A binder for this site has to satisfy two kinds of surface at once. The target, the nucleoside diphosphate kinase regulator from Bradyrhizobium, offers a greasy patch of leucine, alanine, proline and isoleucine side chains, which favors apolar partners that shed water. Threaded through and around that patch are exposed backbone groups that can hydrogen-bond, and arginines whose positive charge calls for an acidic or at least polar neighbor. A side chain that suits one of these surfaces can be wasted a few ångströms away on the other.

The binder is a 78-residue helical miniprotein. Every structure described here is predicted, and every statement about better or worse binding derives from computed interfaces, not from an experiment.

The target sequence is: MHRDRTAEKRPPIAIDANHFAKLSALSLLTRGPIMEVCEYLREELDRAHVLPAETLRPDIVSLGSQVEFREEQTGTVQEIILVYPLDADITRRRVSVLTPVGAALLGLSVNQTISFHTRTGEKRELTVLKVRRAV

The starting design is: MSEELLREVERLVEDVFREADREAREVAERGLEELKRKTGVDDWEIRQWIFIAAGYHGEMSEEEREEYLEDIRERVRQ

Folding the sequences together gives this model.
């Protein structure tokens, strides 16, 4: 996973302290195909604004968020729930934060777009359309 | 961290890598129950490591699997 280097650097993400600690621990895995996702997460976590969970705006994508987004290359709209690997289940559209799509969505808000390249070199652009926080 | 825990985590990761995609998650779930029973350990981070392996099952080469196992070894030893 490679962030699009031609895009303006997005502002630091906001994340709650509990998820920050958990993601920081998981991002220490540094080998194999997960390496690029973990490297991206470490970079974002290093500059993140860490907040109490009750102060995080509900329109910011976090763990447990129900996210509707558009794949710009195809125009396809998808809806997923962003989860930790333990809870991933493609048949229920529960997508792990330790995947390229999941990591890219973390910290976005409505109308934000992120670009990245897959392991095969394919460019993907995702635009967040709707965010709902699990209550 | 005990040597018994390291051996059991390593064995479970290897078991997960041997299975087809759907079966890999079933192996992970049953193996984590057994690991808890054998070692008394029910660690959130270890559960994530195992399900990461299950989720990447068909996307790893043999070399990448060995690299992941080494990463796990380093984390458990710490």
């Amino acid at each position: 996973m490679h962030r699009d280097r031609t895009a303006e650097k997005r502002p630091p993400i906001a994340i709650d302290a509990n998820h920050f600690a958990k993601l920081s621990a998981l991002s220490l895995l540094t080998r194999g195909p997960i390496m690029e996702v973990c490297e991206y997460l470490r970079e974002e976590l290093d500059r993140a604004h860490v907040l109490p969970a009750e102060t995080l705006r509900p329109d910011i994508v976090s763990l447990g968020s129900q996210v509707e987004f558009r794949e710009e290359q195809t125009g396809t709209v998808q809806e997923i729930i962003l989860v930790y690997p333990l809870d991933a289940d493609i048949t229920r559209r529960r997508v792990s934060v330790l995947t390229p799509v999941g990591a890219a969505l973390l910290g976005l808000s409505v109308n934000q777009t992120i670009s990245f390249h897959t392991r095969t070199g394919e460019k993907r652009e995702l635009t967040v359309l709707k965010v709902r926080r699990a209550v | 961290m005990s040597e018994e825990l390291l051996r059991e985590v390593e064995r479970l990761v290897e078991d997960v890598f041997r299975e087809a995609d759907r079966e890999a998650r079933e192996v992970a779930e049953r193996g984590l129950e057994e690991l808890k029973r054998k070692t008394g350990v029910d660690d959130w981070e270890i559960r994530q490591w195992i399900f990461i392996a299950a989720g990447y099952h068909g996307e790893m080469s043999e070399e990448e699997r060995e690299e992941y196992l080494e990463d796990i070894r380093e984390r458990v030893r710490q």

In the starting design, binder helix 3 lies over the apolar patch: W44, Q48, F51, I52 and Y56 cover target residues from K22 and L26 to P33, I34, P85, L86 and L98. Binder helix 4 runs past the target loop L29–G32, where D71 and E74 meet R31. From helix 2, R25 hydrogen-bonds to the target backbone at L86 and A88. Each mutant below is compared with the baseline, the best design so far, and replaces it only if its predicted binding is improved.

The first mutant is G55D/Y56W, both changes near the end of helix 3. G55 has no steady contact with the target, while Y56 packs on P33 and I34 and hydrogen-bonds to the backbone of L98. Predicted affinity increases strongly, and the mutant becomes the baseline. W56 keeps the contacts of Y56 and adds V37, while D55 only grazes P85. The larger aromatic surface of tryptophan probably suits this apolar pocket, though the pair was not separated.

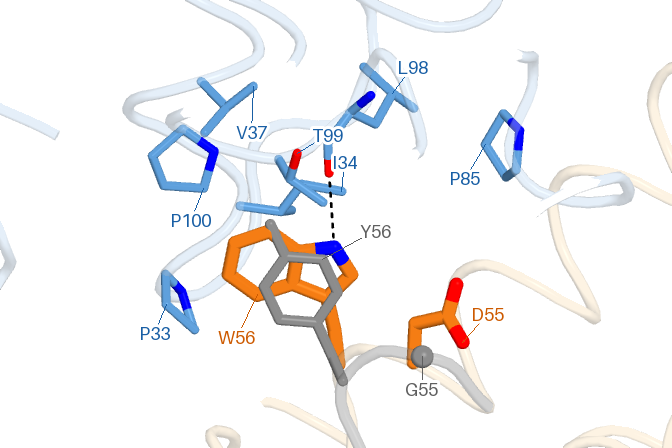
Close-up of Y56W and G55D near target residues P33, I34, V37 and L98, with the old side chains in gray, the new ones in orange and the target's residues in blue. Throughout, dashed lines are the polar contacts of just the one model drawn; some don't hold up in repeat predictions, and the text doesn't count them.

Next comes Q48W/E64K. In the baseline, Q48, midway along helix 3, packs on L26 and L86 and hydrogen-bonds to the backbone of L86; E64, early in helix 4, rests against G32. This mutant is computed to be strongly unfavorable, and the baseline stands. The prediction no longer places the binder clearly, so new contacts cannot be read. One plausible reason is that tryptophan cannot replace the amide's hydrogen bonding, but K64 may share the blame.

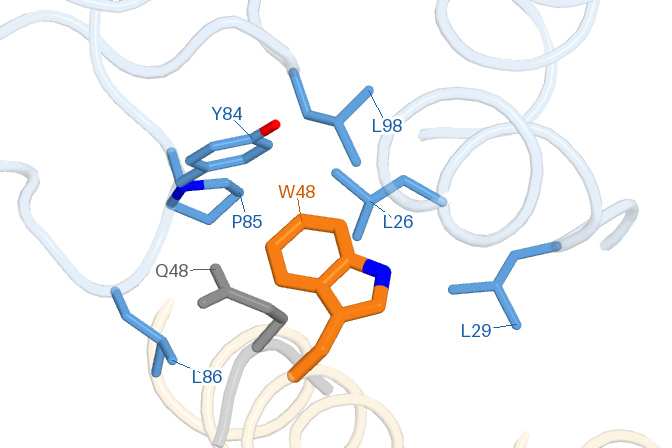
Close-up of Q48W beside target residues L26, Y84 and L86.

The mutant F51E/Y68F alters helix 3 and helix 4. F51 packs on P85 and L86, and Y68 packs on L29. Predicted binding is greatly reduced, so neither change is kept. Both new side chains still touch the same target residues, but R25 loses its hydrogen bond to the backbone of L86 and W49 loses L29. Placing a charged carboxylate against apolar P85 and L86 is a likely cost; the share due to Y68F is unknown.

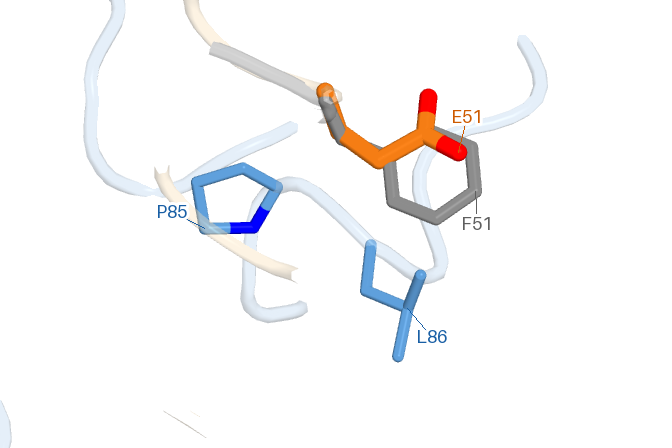
Close-up of F51E against target residues P85 and L86.

F51G/D71E/R75K returns to position 51 and adds two changes on helix 4. F51 covers P85 and L86, D71 packs on R31 and forms a salt bridge with it, and R75 packs on L28 and hydrogen-bonds to its backbone. Here predicted affinity increases, and all three changes carry forward. G51 barely reaches its old partners, whereas E71 now hydrogen-bonds to T30 and to the backbone of T30 and R31, and K75 packs on L29. The longer acidic side chain of E71 may explain part of the gain, but the three changes came together.

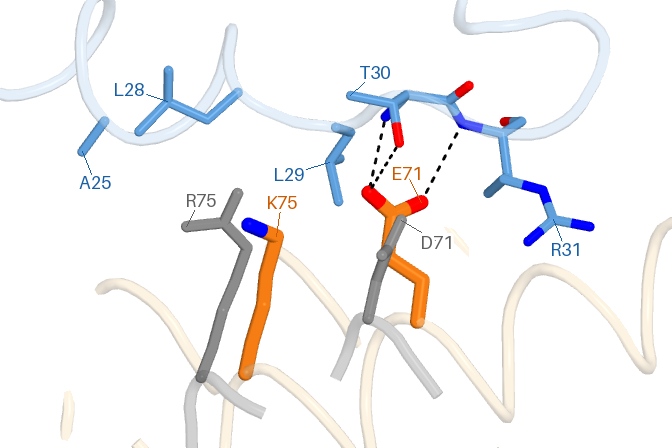
Close-up of D71E and R75K by the target loop residues L29, T30 and R31.

In E64N/E67Q, two acids on helix 4 become their neutral or amide counterparts. E64 packs on P33 and E67 on R31. The mutant is computed to be unfavorable, and the baseline is retained. N64 and Q67 touch the same residues as before, so contact alone does not account for the drop. Losing negative charge near the target's R31 and R119 is a reasonable suspect.

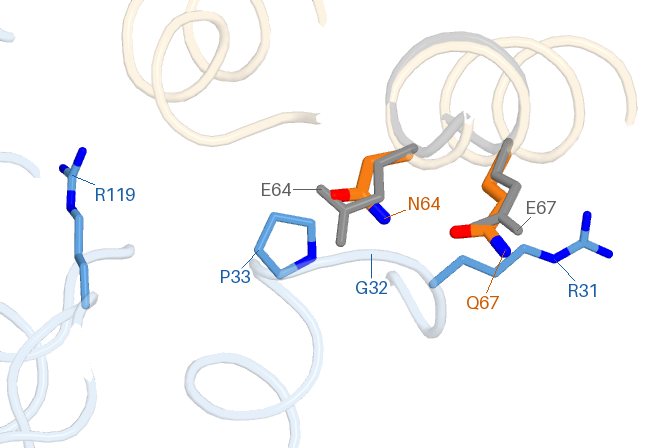
Close-up of E64N and E67Q near target residues R31, P33 and R119.

W56M/Y68I/K75R changes three contact positions. W56 packs on P33, I34, V37 and P100 and hydrogen-bonds to the backbone of L98; Y68 and K75 both pack on L29. Predicted binding is greatly reduced, and the baseline holds. No clear placement of the binder survives in the prediction. Methionine and isoleucine both give up aromatic surface, which may matter here, but the contributions cannot be divided.

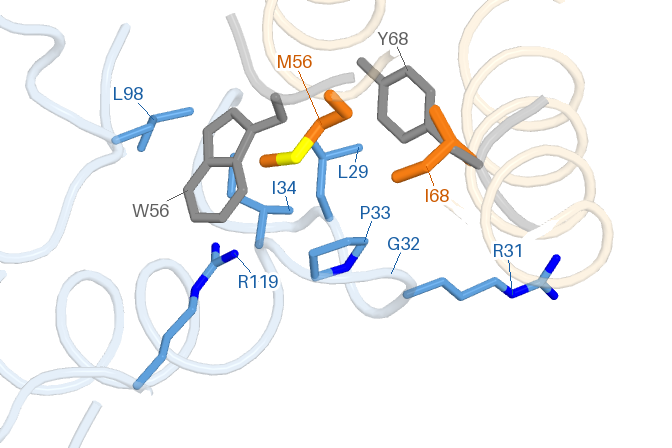
Close-up of W56M and Y68I near target residues L29, P33, I34 and L98.

The mutant E71Y/K75M makes two helix 4 positions less charged. E71 packs on L29, T30 and R31 and hydrogen-bonds to T30 and to the backbone of T30 and R31, while K75 packs on L29. Predicted affinity decreases strongly; both changes are dropped. Y71 keeps only L29, and M75 has no steady contact. The loss of the acid's hydrogen bonds at the loop probably contributes.

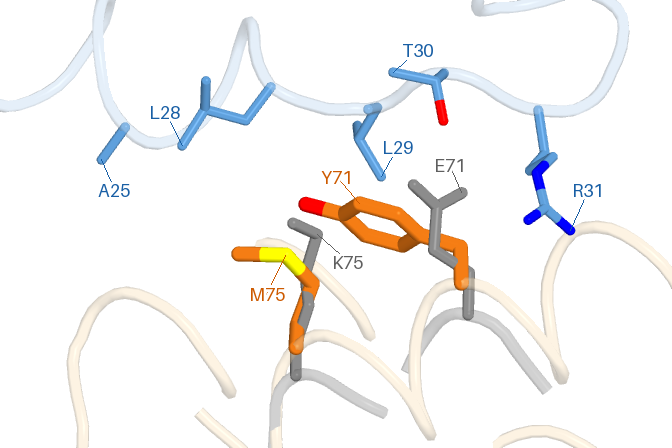
Close-up of E71Y and K75M by target residues L29, T30 and R31.

With E45L/E64D, helix 3 gains an apolar side chain and helix 4 a shorter acid. E45 packs on A25, and E64 on P33. The mutant is computed to be favorable and becomes the baseline. L45 covers L26 as well as A25, and D64 still packs on P33. An apolar side chain should suit the alanine and leucine better than a charged one, although E64D may also help.

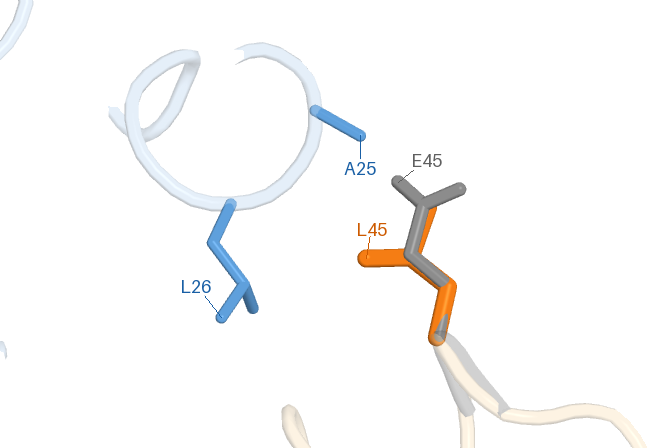
Close-up of E45L over target residues A25 and L26.

R25K/R47K exchanges one basic residue for another at two places. R25, on helix 2, hydrogen-bonds to the backbone of A88; R47, on helix 3, packs on L86. Predicted binding is essentially unchanged, and the baseline is left as it was. K25 hydrogen-bonds to the backbone of both L86 and A88, and K47 still packs on L86. Keeping the positive charge and the contacts fits the neutral result.

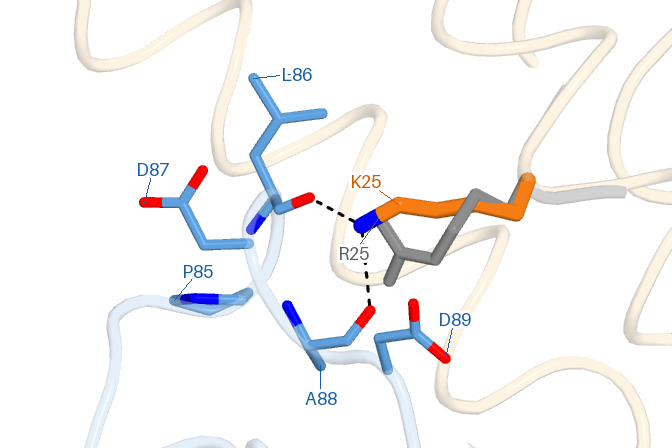
Close-up of R25K near the backbone of target residues L86 and A88.

L32D/K75R pairs a helix 2 change with one on helix 4. L32 packs on L86, and K75 packs on L29 and hydrogen-bonds to the backbone of L28. This mutant is computed to be strongly unfavorable, so the baseline persists. D32 still touches L86, and R75 keeps the L28 hydrogen bond while shifting its packing to L28. A charged group on the apolar leucine is the likelier fault, but the two changes are not isolated.

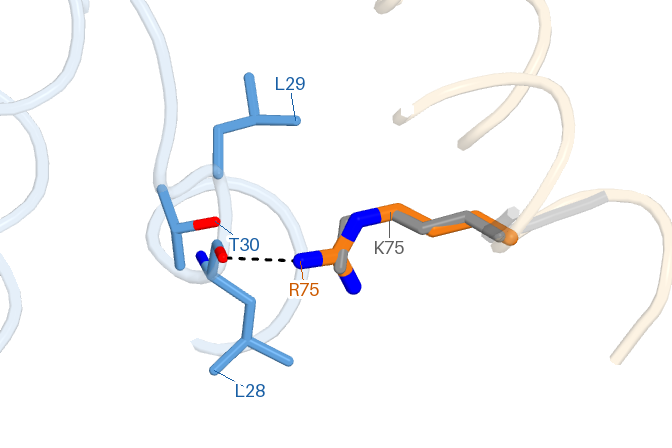
Close-up of K75R beside target residues L28 and L29.

D64W/E71Y puts two aromatics on helix 4. D64 packs on P33; E71 packs on L29 and R31 and hydrogen-bonds to T30 and the backbone of T30 and R31. Predicted affinity falls sharply, and the baseline remains. The binder's placement is no longer clear. Both changes remove negative charge close to the target's arginines, a possible cause that the missing contacts cannot confirm.

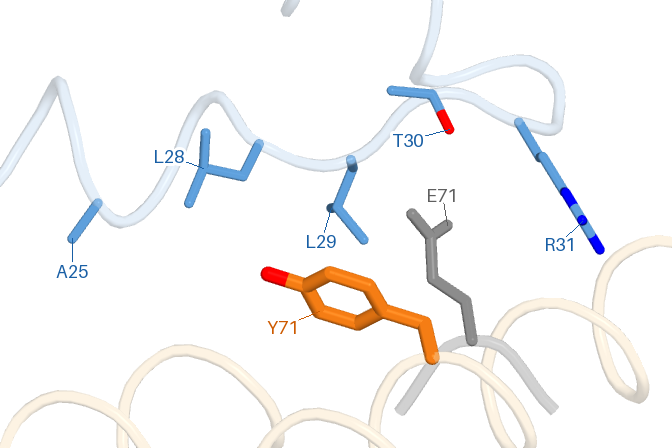
Close-up of E71Y by target residues L29, T30 and R31.

The mutant L45M/Q48F works on neighboring turns of helix 3. L45 packs on A25 and L26; Q48 packs on L26 and hydrogen-bonds to the backbone of L86. Predicted binding is much reduced, and neither change is adopted. M45 keeps only A25, while F48 packs on L26 and Y84 without the hydrogen bond. Phenylalanine has no polar group to replace it, which may be costly.

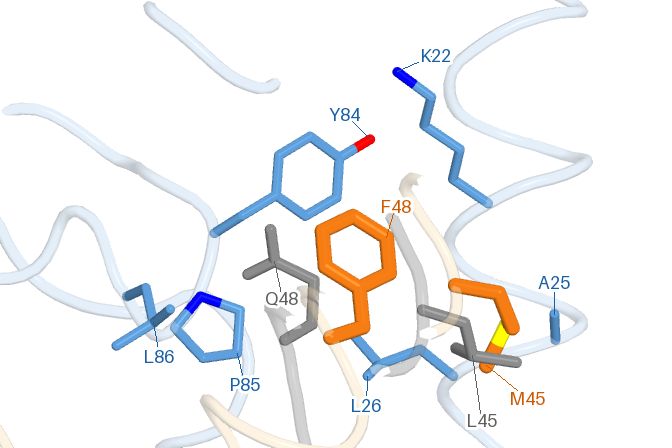
Close-up of Q48F and L45M near target residues A25, L26, Y84 and L86.

E4R/D15E/D21G/R25K makes most of its changes away from the interface. E4 and D15 on helix 1 and D21 in the following loop have no steady target contact; R25 hydrogen-bonds to the backbone of A88. Predicted affinity increases, and all four changes enter the baseline. K25 hydrogen-bonds to the backbone of L86 and A88, but the other three new residues still touch nothing. The contacts do not explain the gain, especially as R25K made no evident difference when paired with R47K.

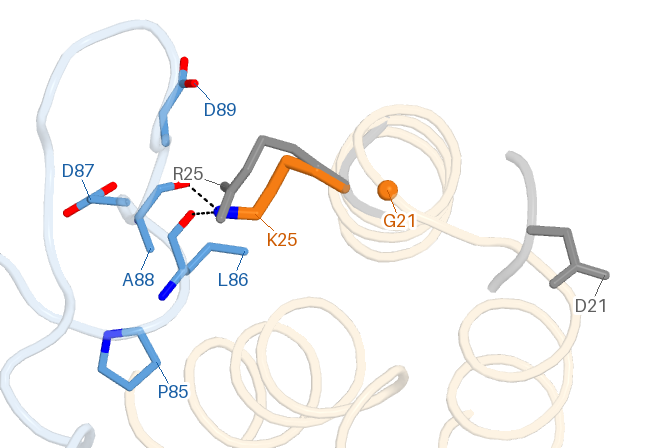
Close-up of R25K and D21G near target residues L86 and A88.

L32N/Q48Y/D64K touches three helices. L32 packs on L86, Q48 packs on L26 and hydrogen-bonds to the backbone of L86, and D64 packs on P33. The mutant is computed to be strongly unfavorable, and the baseline is kept. N32 barely meets L86, Y48 spreads over L26, Y84 and L86 but loses the hydrogen bond, and K64 moves to G32. Introducing a positive charge near R31 and R119 is one likely penalty among several.

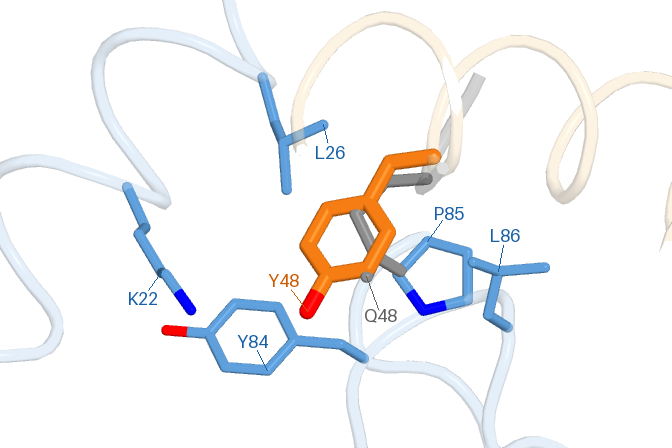
Close-up of Q48Y near target residues L26, Y84 and L86.

In L32W/L45I, both changes keep an apolar side chain. L32 packs on L86, and L45 on A25 and L26. Predicted binding is nevertheless greatly reduced, leaving the baseline in place. I45 retains both contacts, but W32 has none that is steady. Tryptophan may simply be too bulky for the space leucine occupies, though I45 cannot be cleared.

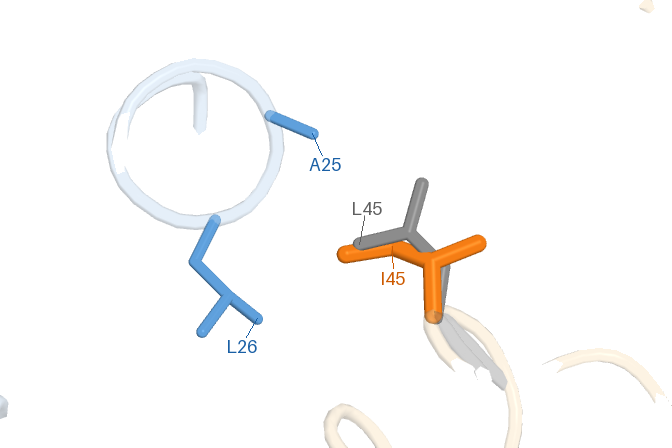
Close-up of L45I over target residues A25 and L26.

D64E/E70L modifies helix 4 twice. D64 packs on P33, and E70 only brushes R31. Predicted binding is about unchanged, so the baseline carries on. E64 packs on P33 and adds a salt bridge with R119, while L70 has no steady contact. An acid of either length seems acceptable at 64, and E70 had little contact to lose.

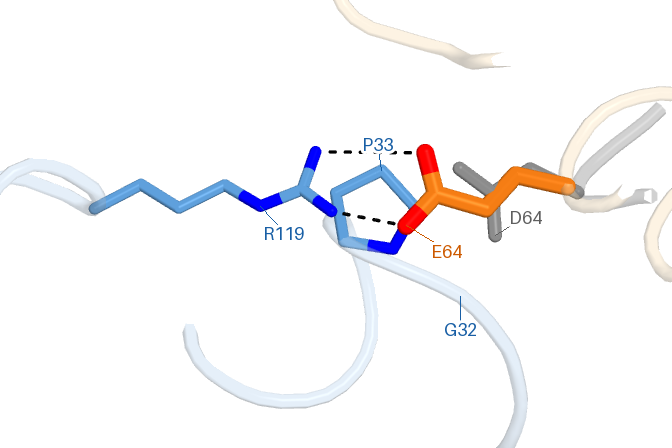
Close-up of D64E near target residues P33 and R119.

R22L/Y68V changes helix 2 and helix 4. R22 packs on T91 and hydrogen-bonds to it, and Y68 packs on L29. Predicted affinity decreases strongly, and both residues stay as they were. L22 has no steady contact, and V68 leaves L29 to graze R31 and G32. Valine is probably too small to replace the tyrosine ring, while leucine cannot hydrogen-bond to T91; either could matter.

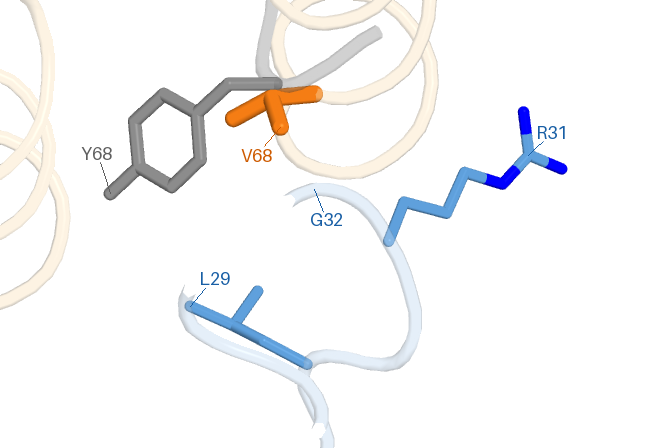
Close-up of Y68V near target residues L29, R31 and G32.

K25L/E70D alters helix 2 and helix 4. K25 hydrogen-bonds to the backbone of L86 and A88, and E70 barely meets R31. Predicted binding is again unchanged, and the baseline is not replaced. L25 gives up the hydrogen bonds and packs on D89, while D70 sits much as E70 did. The contacts do not show why losing those hydrogen bonds carries no visible cost.

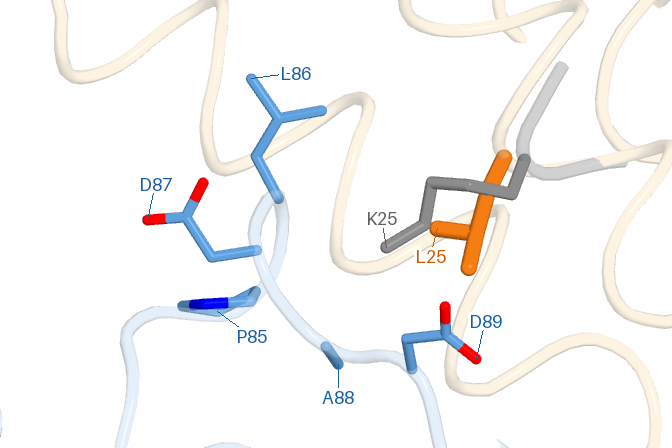
Close-up of K25L near target residues L86, A88 and D89.

The best design overall is therefore the E4R/D15E/D21G/R25K mutant, which also carries G55D, Y56W, F51G, D71E, R75K, E45L and E64D. It is predicted to bind far better than the starting design.

The final sequence is: MSERLLREVERLVEEVFREAGREAKEVAERGLEELKRKTGVDDWLIRQWIGIAADWHGEMSEEDREEYLEEIREKVRQ

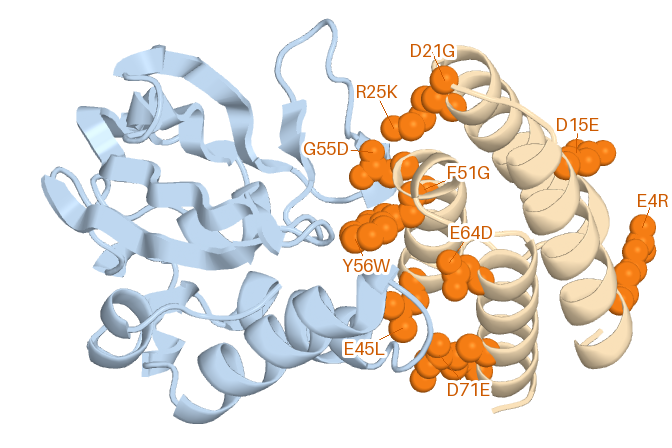
The whole final complex, with the target in pale blue, the binder in pale orange and the side chains that differ from the start as orange spheres.

Taken together, the predictions favor a binder whose helix 3 is matched closely to the apolar patch. Position 56 favors a large aromatic that also hydrogen-bonds to the backbone of L98: tryptophan appears in a strong gain, methionine in a strong loss. Position 45 favors leucine over A25 and L26, since the mutants with methionine or isoleucine there both fall. Q48 looks worth keeping for its hydrogen bond to the backbone of L86, as tryptophan, phenylalanine and tyrosine all appear in strongly unfavorable mutants. At 51, glycine is tolerated within an improved mutant, while glutamate beside P85 and L86 is best avoided.

On helix 2, leucine at 32 is the safest choice against L86; aspartate, asparagine and tryptophan all accompany large losses. Position 25 is forgiving.

Helix 4 needs acids facing the target's arginines. Glutamate at 71 reaches T30 and R31, and tyrosine there fails in both mutants that carry it. Position 64 accepts aspartate or glutamate, but lysine, tryptophan and asparagine all coincide with losses. Tyrosine at 68 is favored over isoleucine or valine against L29, and lysine at 75 has the better record, with arginine and methionine appearing only in losing mutants once lysine is in place. Most of these changes were tried in combination, so each preference is a lead to test singly, not a settled rule.